Target, a polymerase nucleotidyl transferase domain-containing protein from unclassified Thermoplasmatales: MELIVKRAIRRKWVFENLQDHLRNIKAVALKLDESAKVFIFGSVAKSGYLLSSDIDILIVTDIAPEVVISSLWKEGFSDPFEFHVRNKQFAELYRKEYGLTEV

Starting design, a 78-residue minibinder: QRYRELKEKVREEAGGDISDEALEALFEAIKRLPPEFTIEQVLEEVRELVRDGGYFYTSRGWRAFLEVMREFKREAAQ

The predicted pose of the binder on its target:
Amino acid sequence: MELIVKRAIRRKWVFENLQDHLRNIKAVALKLDESAKVFIFGSVAKSGYLLSSDIDILIVTDIAPEVVISSLWKEGFSDPFEFHVRNKQFAELYRKEYGLTEV
Amino acid sequence: QRYRELKEKVREEAGGDISDEALEALFEAIKRLPPEFTIEQVLEEVRELVRDGGYFYTSRGWRAFLEVMREFKREAAQ
């Protein structure tokens, strides 16, 4: 129970401060690859979300996924964020399937 | 052979959040390393193996890989 409450408090804080978190996520990505693009998609991008929702982030870069993800985790960007790391070719599949909002 | 069951367990836990190319590269790297391998050693070996843009995983897929490997290493240490 106590862990569930702590998780809910953290998720609420993240959702209430989402734009600041997105700005910082983009900053991490740009340090790794100055040409990287960052998008939000999924339920949060479509204006409908629950506190239990993941925050889906697409990072478009040629940098290896493990480098990007580990850097983001090191900076504290884990739950509720879900990171997708794709090159330009595969990022187009996301554009076709989802509504992408650039960060 | 040696790691086939672990690879399939990662595939199951990650679902579609790890590409077949990424999973194959990770386990090819593991086969080249001694049983005491670290994740950092696996990643260094993978960089020599991956050549195309079909290599990917999400943070969920990567977490699934790490959790399966952590359990494997814990059991091996007993």

The site on the target combines a helix running from Pro65 to Lys74 with a strand running from Phe81 to Arg86, with Asn87 and Phe90 nearby. The starting binder meets it mainly through a loop (Tyr55 to Thr58) and the beginning of helix 4 (Ser59 to Arg63), while Leu43 of helix 3 rests on target Glu66. All structures and effects on binding described here are computed, so they are plausible estimates and not measurements.

Step 1, Y55M+S59F+R63W, is predicted to impair binding severely, and no reliable bound arrangement emerges. In the starting design, binder Tyr55 hydrogen-bonds to target Glu66, and binder Arg63 lies against target Trp73. Binder Ser59 nestles among target Ile69, Trp73 and Phe83, hydrogen-bonding to Glu82 and the Phe83 backbone. Phenylalanine has no hydroxyl and may be too large there, although any of the three mutations could be responsible.

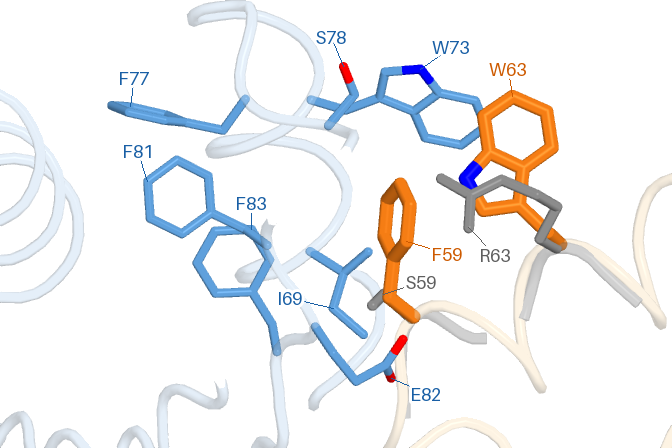
S59F and R63W near target Ile69, Trp73, Glu82 and Phe83, with old side chains in gray, new ones in orange and target residues in blue. Each close-up shows one of several predicted models, with close polar atoms joined by dashes; the text goes by what most predictions agree on, which may be fewer bonds.

Step 2, L43K+F56W+S59E, also makes predicted binding much weaker, leaving the binder's placement uncertain. Binder Leu43 and Phe56 originally pack against target Glu66 and Arg86, respectively. Glutamate at 59 would bring a negative charge beside target Glu82, a plausible but untested source of the loss.

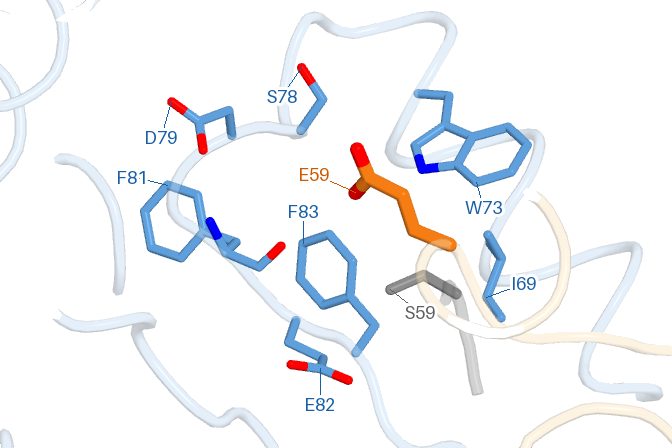
S59E with target Ile69, Trp73, Glu82 and Phe83.

With G53A+F56A+S59N+R63P in step 3, the modelled interaction gets far weaker and has no well-defined geometry. Binder Gly53 only grazes target Asn87 and Phe90, but the other positions are more engaged. Alanine removes the ring that meets target Arg86, asparagine enlarges the closely surrounded position 59, and proline may distort helix 4 beside target Trp73.

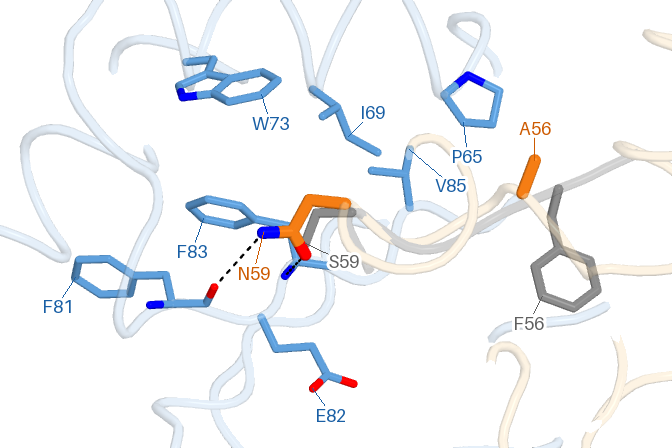
S59N and F56A with target Pro65, Ile69, Trp73, Phe83 and Val85.

Step 4, T58Q+R63M+L66M, is predicted to destabilize the complex greatly, again without a dependable docking arrangement. Binder Thr58 hydrogen-bonds to target Glu82 and packs against His84, and a longer, more flexible glutamine may fit that strand poorly. The other two mutations both alter the surface facing target Trp73, so the effects cannot be separated.

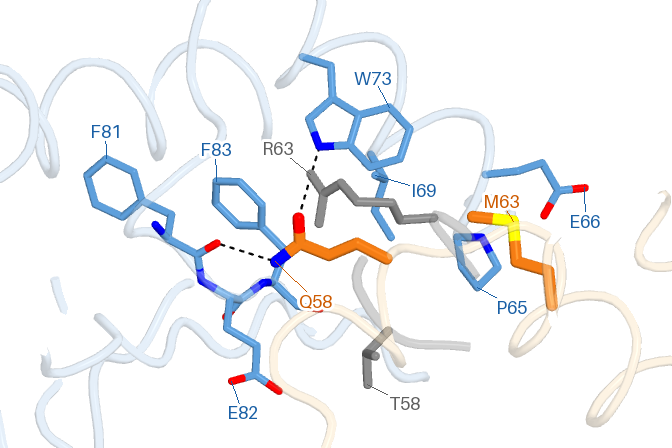
T58Q and R63M with target Ile69, Trp73, Glu82 and Phe83.

In step 5, E40Q gives weaker predicted binding. The mutation removes a negative charge from binder helix 3, but neither side chain keeps a steady contact with the target, so the contacts do not explain the result. The starting design remains the running best.

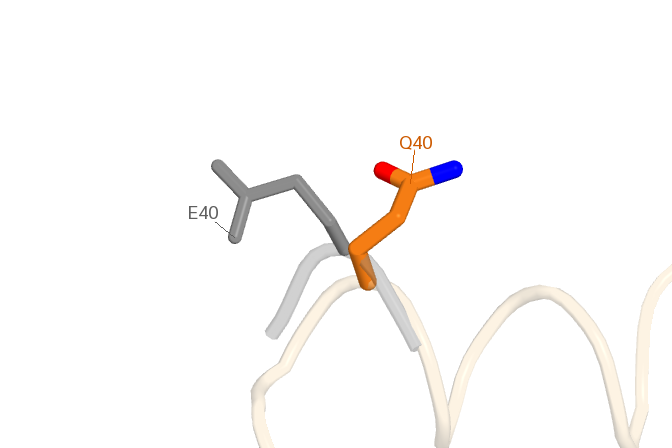
E40Q, with no target residue close enough to be drawn.

F72V, in step 6, is predicted to improve binding, and the variant becomes the running best. Binder position 72, in helix 4, has no lasting contact with the target as either phenylalanine or valine. The smaller side chain may act indirectly, by changing how the binder's helices pack.

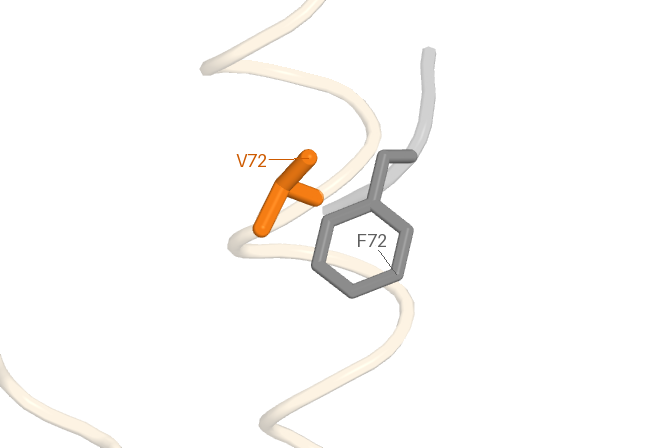
F72V, with no target residue within drawing range.

Step 7, F56L, weakens the modelled interaction. In the running best, binder Phe56 only brushes target Pro65 and Ile69, and leucine brushes Pro65 alone. Elsewhere, binder Tyr57 loses its packing on target Pro65, and the backbone of binder Ser59 loses its hydrogen bond to target Glu82. The aromatic ring therefore seems to help position its neighbours.

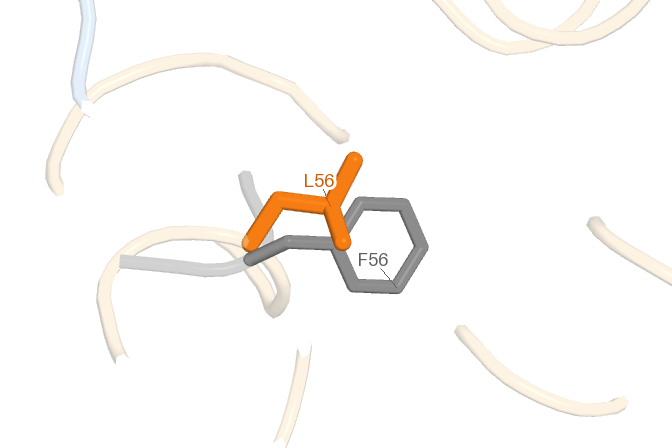
F56L, with no target residue near enough to show.

Step 8, F56H+S59N+R60E+R63N, is predicted to impair binding heavily, with no trustworthy model of the complex. Binder Arg60 packs against target Glu82 and hydrogen-bonds to it through the backbone, and glutamate would put like charges together. The variant also makes the ring at 56 more polar, enlarges position 59 and shortens the side chain that covers target Trp73.

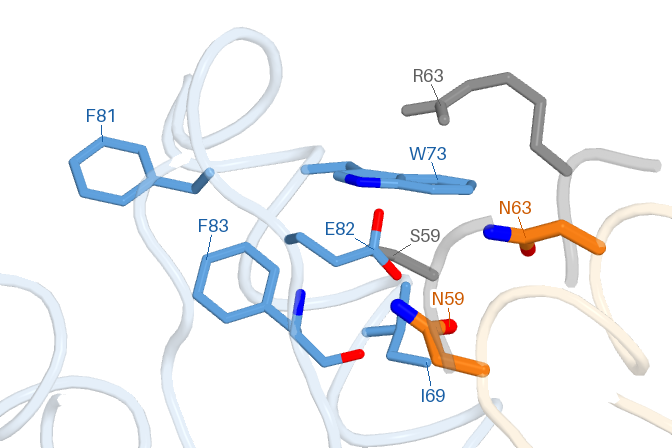
S59N and R63N, laid onto the earlier design's pose, with target Ile69, Trp73, Glu82 and Phe83.

Predicted binding is far weaker after L43N+Y57V+T58V in step 9, and the binder's position is unresolved. In the running best, binder Tyr57 packs against target Pro65 and Arg86 and pairs its backbone with Val85, while binder Thr58 rests on target His84. Valine probably cannot match the reach of tyrosine, and it lacks threonine's hydroxyl. The loss of leucine packing against target Glu66 may also contribute.

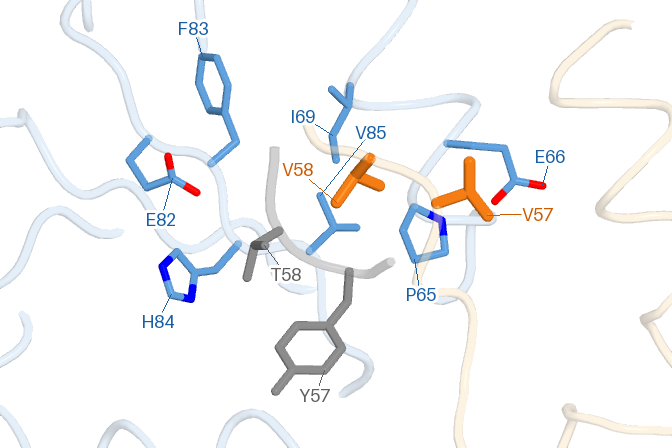
Y57V and T58V, laid onto the earlier design's pose, with target Pro65, Glu66, His84 and Val85.

Step 10, Y55D, is predicted to destabilize the complex sharply, and this single mutation is enough to leave it without a credible arrangement. Binder Tyr55 hydrogen-bonds to target Glu66. Aspartate is much shorter and cannot normally donate that bond, and its charge probably repels the glutamate.

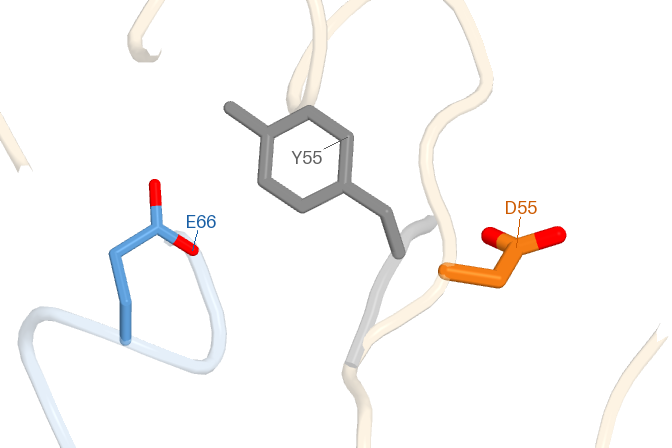
Y55D with target Glu66.

In step 11, L66Y makes the modelled interaction much weaker. Binder Leu66, in helix 4, makes only glancing contact with target Trp73, whereas tyrosine packs against it. Binder Tyr57, however, loses its packing on target Pro65. The larger ring may gain its local contact at the cost of shifting the rest of the interface.

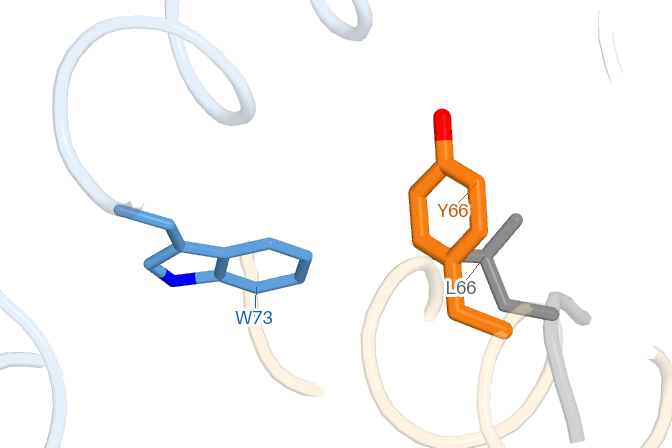
L66Y with target Trp73.

G53E, in step 12, leaves predicted binding essentially unchanged. Binder Gly53 lies in the loop, just within reach of target Arg86, and glutamate instead packs against target Phe90. This peripheral contact brings no evident benefit, and the mutation is not carried forward.

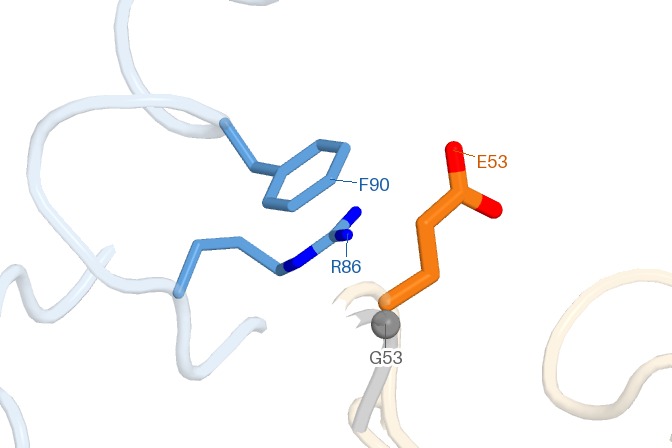
G53E with target Arg86 and Phe90.

Step 13, R63V, is predicted to impair binding greatly. Valine still packs against target Trp73, as binder Arg63 does, but the backbone hydrogen bond from binder Ser59 to target Glu82 disappears. A short, branched side chain may cover the indole less well than arginine, and valine is also less suited to a helix, which could disturb the start of helix 4.

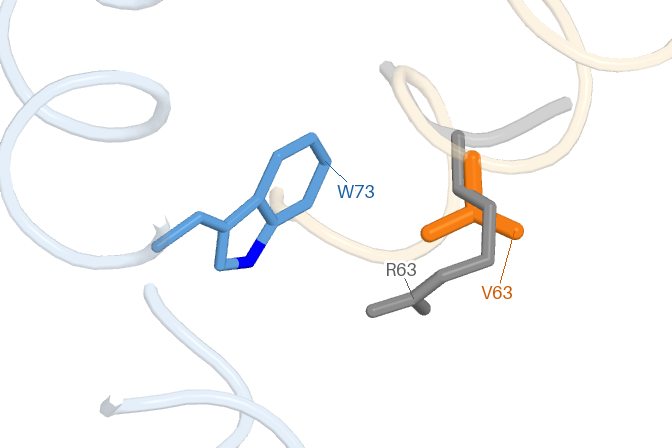
R63V with target Trp73.

Step 14, I39A+L43A+W62F, gives stronger predicted binding, and all three mutations enter the running best. Binder Ala39 packs against target Trp73, whereas Ile39 had no steady contact. Binder Ala43 keeps the contact with target Glu66 and adds Val67, and binder Phe62 preserves tryptophan's packing on target Glu66, Ile69 and Trp73. In addition, binder Glu40 now forms a salt bridge with target Lys74, and binder Val46 reaches target Glu66. Together, the smaller side chains appear to let helix 3 settle closer to the target helix.

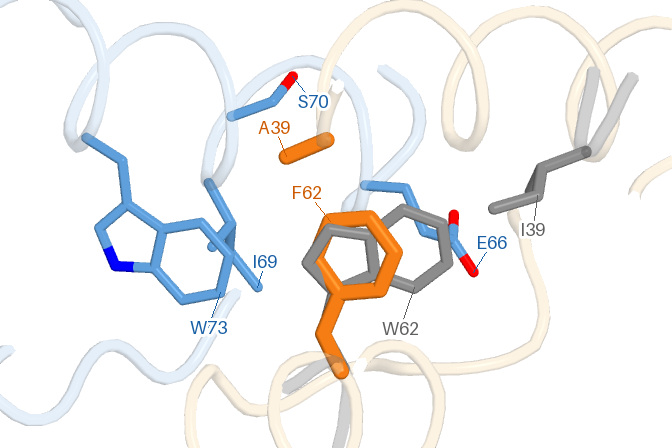
W62F and I39A with target Glu66, Ile69, Ser70 and Trp73.

With L66F in step 15, the modelled interaction gets far weaker. Binder Leu66 now packs against target Trp73, and phenylalanine fails to maintain that contact. Tyrosine fares similarly in step 11 despite reaching Trp73, which suggests that an aromatic ring is the wrong shape for this position.

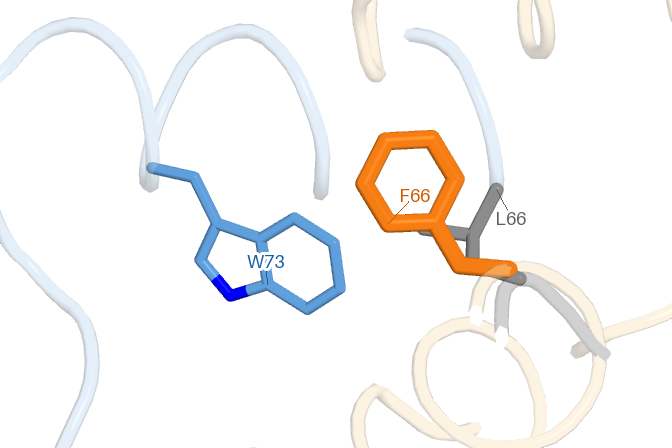
L66F with target Trp73.

Step 16, E28D+F37P+E40Q+M69V, is predicted to stabilize the complex, and the variant becomes the running best. Binder Gln40 packs against target Ser70 and Lys74 as Glu40 did, with a hydrogen bond to Lys74 replacing the salt bridge. Binder positions 28, 37 and 69 make no steady target contact before or after. Binder Asp52 gains a hydrogen bond to target Asn87. Binder Ser59 now packs against target Glu82, giving up a hydrogen bond to it and its packing on Trp73 and Phe83. E40Q alone is unfavorable in step 5, so the predicted gain may reflect either its new surroundings or the accompanying mutations.

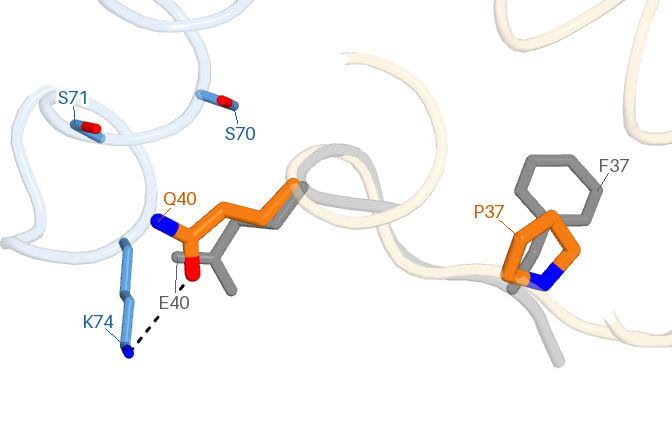
E40Q and F37P with target Ser70, Ser71 and Lys74.

In step 17, Q40E+A43L+G54V+S59T makes predicted binding much weaker, and no reliable bound arrangement is found. The first two mutations restore starting residues, and leucine may no longer fit against target Glu66 and Val67. Valine restricts the loop at binder Gly54, close to target Pro65. Threonine keeps a hydroxyl at 59 but adds a methyl group where the binder meets the backbone of target Phe83. Crowding is plausible, though its source is not isolated.

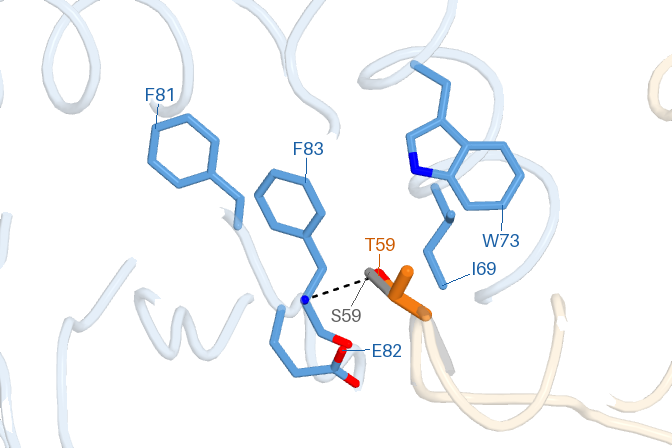
S59T with target Ile69, Trp73, Glu82 and Phe83.

Step 18, R47M+D52F+Y57F+F62I, is predicted to destabilize the complex substantially. Binder position 47 loses its contact with target Val67, and position 52 trades its hydrogen bond to target Asn87 for packing on Glu66. Binder Phe57 keeps the contacts with target Val85 and Arg86 but loses Pro65, which binder Ile62 now touches in addition to Glu66, Ile69 and Trp73. Binder Ala39 loses its packing on target Trp73, and binder Gln40 loses its Ser70 packing and Lys74 hydrogen bond, suggesting that helix 3 is displaced.

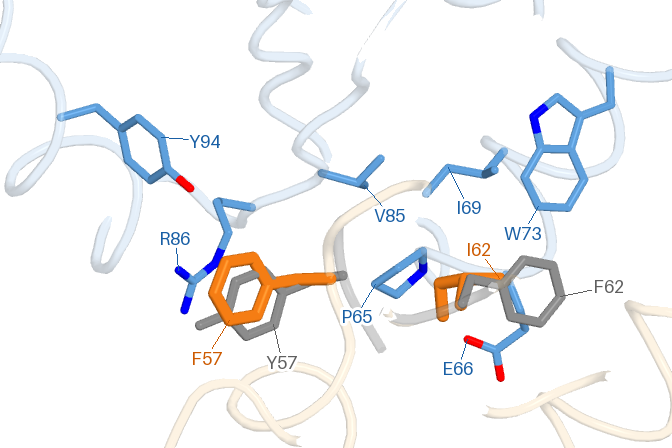
Y57F and F62I with target Pro65, Glu66, Ile69, Trp73, Val85 and Arg86.

L49I, in step 19, has no appreciable effect on predicted binding. Neither hydrophobic side chain at this position of binder helix 3 contacts the target steadily, and leucine is retained.

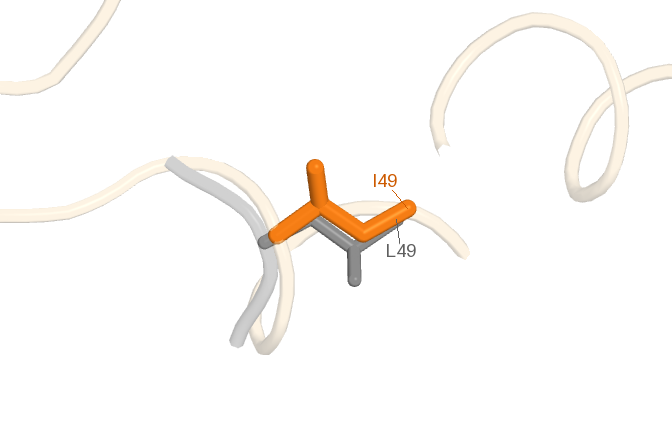
L49I, with no target residue close enough to appear.

The best design overall is that of step 16, which carries E28D+F37P+I39A+E40Q+L43A+W62F+M69V+F72V. Its predicted binding is far stronger than that of the starting design, and its interface is modelled with confidence.

Final design: QRYRELKEKVREEAGGDISDEALEALFDAIKRLPPEPTAQQVAEEVRELVRDGGYFYTSRGFRAFLEVVREVKREAAQ

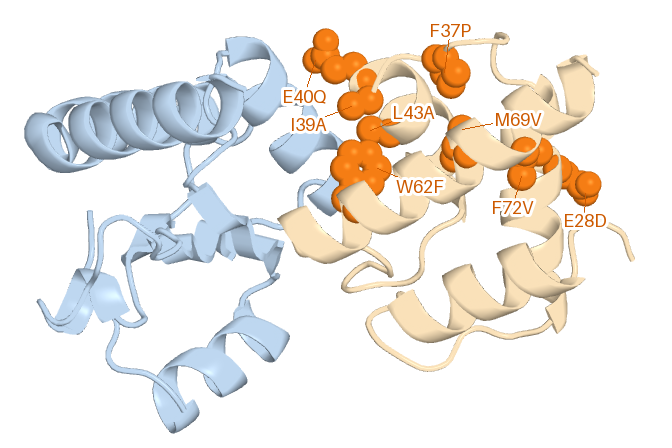
The whole final complex, with the target in pale blue, the binder in pale orange and side chains that differ from the start as orange spheres.

The predictions favor a binder that follows the target strand closely while covering the adjacent helix. Along the strand, binder Tyr57 pairs its backbone with target Val85 and packs against Pro65 and Arg86, Thr58 rests on His84, Ser59 hydrogen-bonds to the Phe83 backbone, and the Arg60 backbone bonds to Glu82. A small serine appears best at 59, since every variant replacing it is predicted to bind far more weakly, although each also carries other mutations. In the preceding loop, the models prefer phenylalanine to leucine at 56 and tyrosine to aspartate at 55, and binder Asp52 adds a hydrogen bond to target Asn87.

On the target helix, Trp73 is covered by an aromatic residue at binder position 62, a long arginine at 63, leucine at 66 and alanine at 39. The smaller side chains Ala39, Ala43 and Phe62 are favored as a set, with binder Ala43 and Arg47 meeting target Val67 and a polar residue at 40 engaging Lys74. The predictions argue against aromatic rings at 66, valine at 63 and aspartate beside target Glu66, and more tentatively against added bulk at 59 or negative charge near target Glu82. An extra contact is not necessarily a predicted gain, and residues away from the interface, such as Val72, can still matter.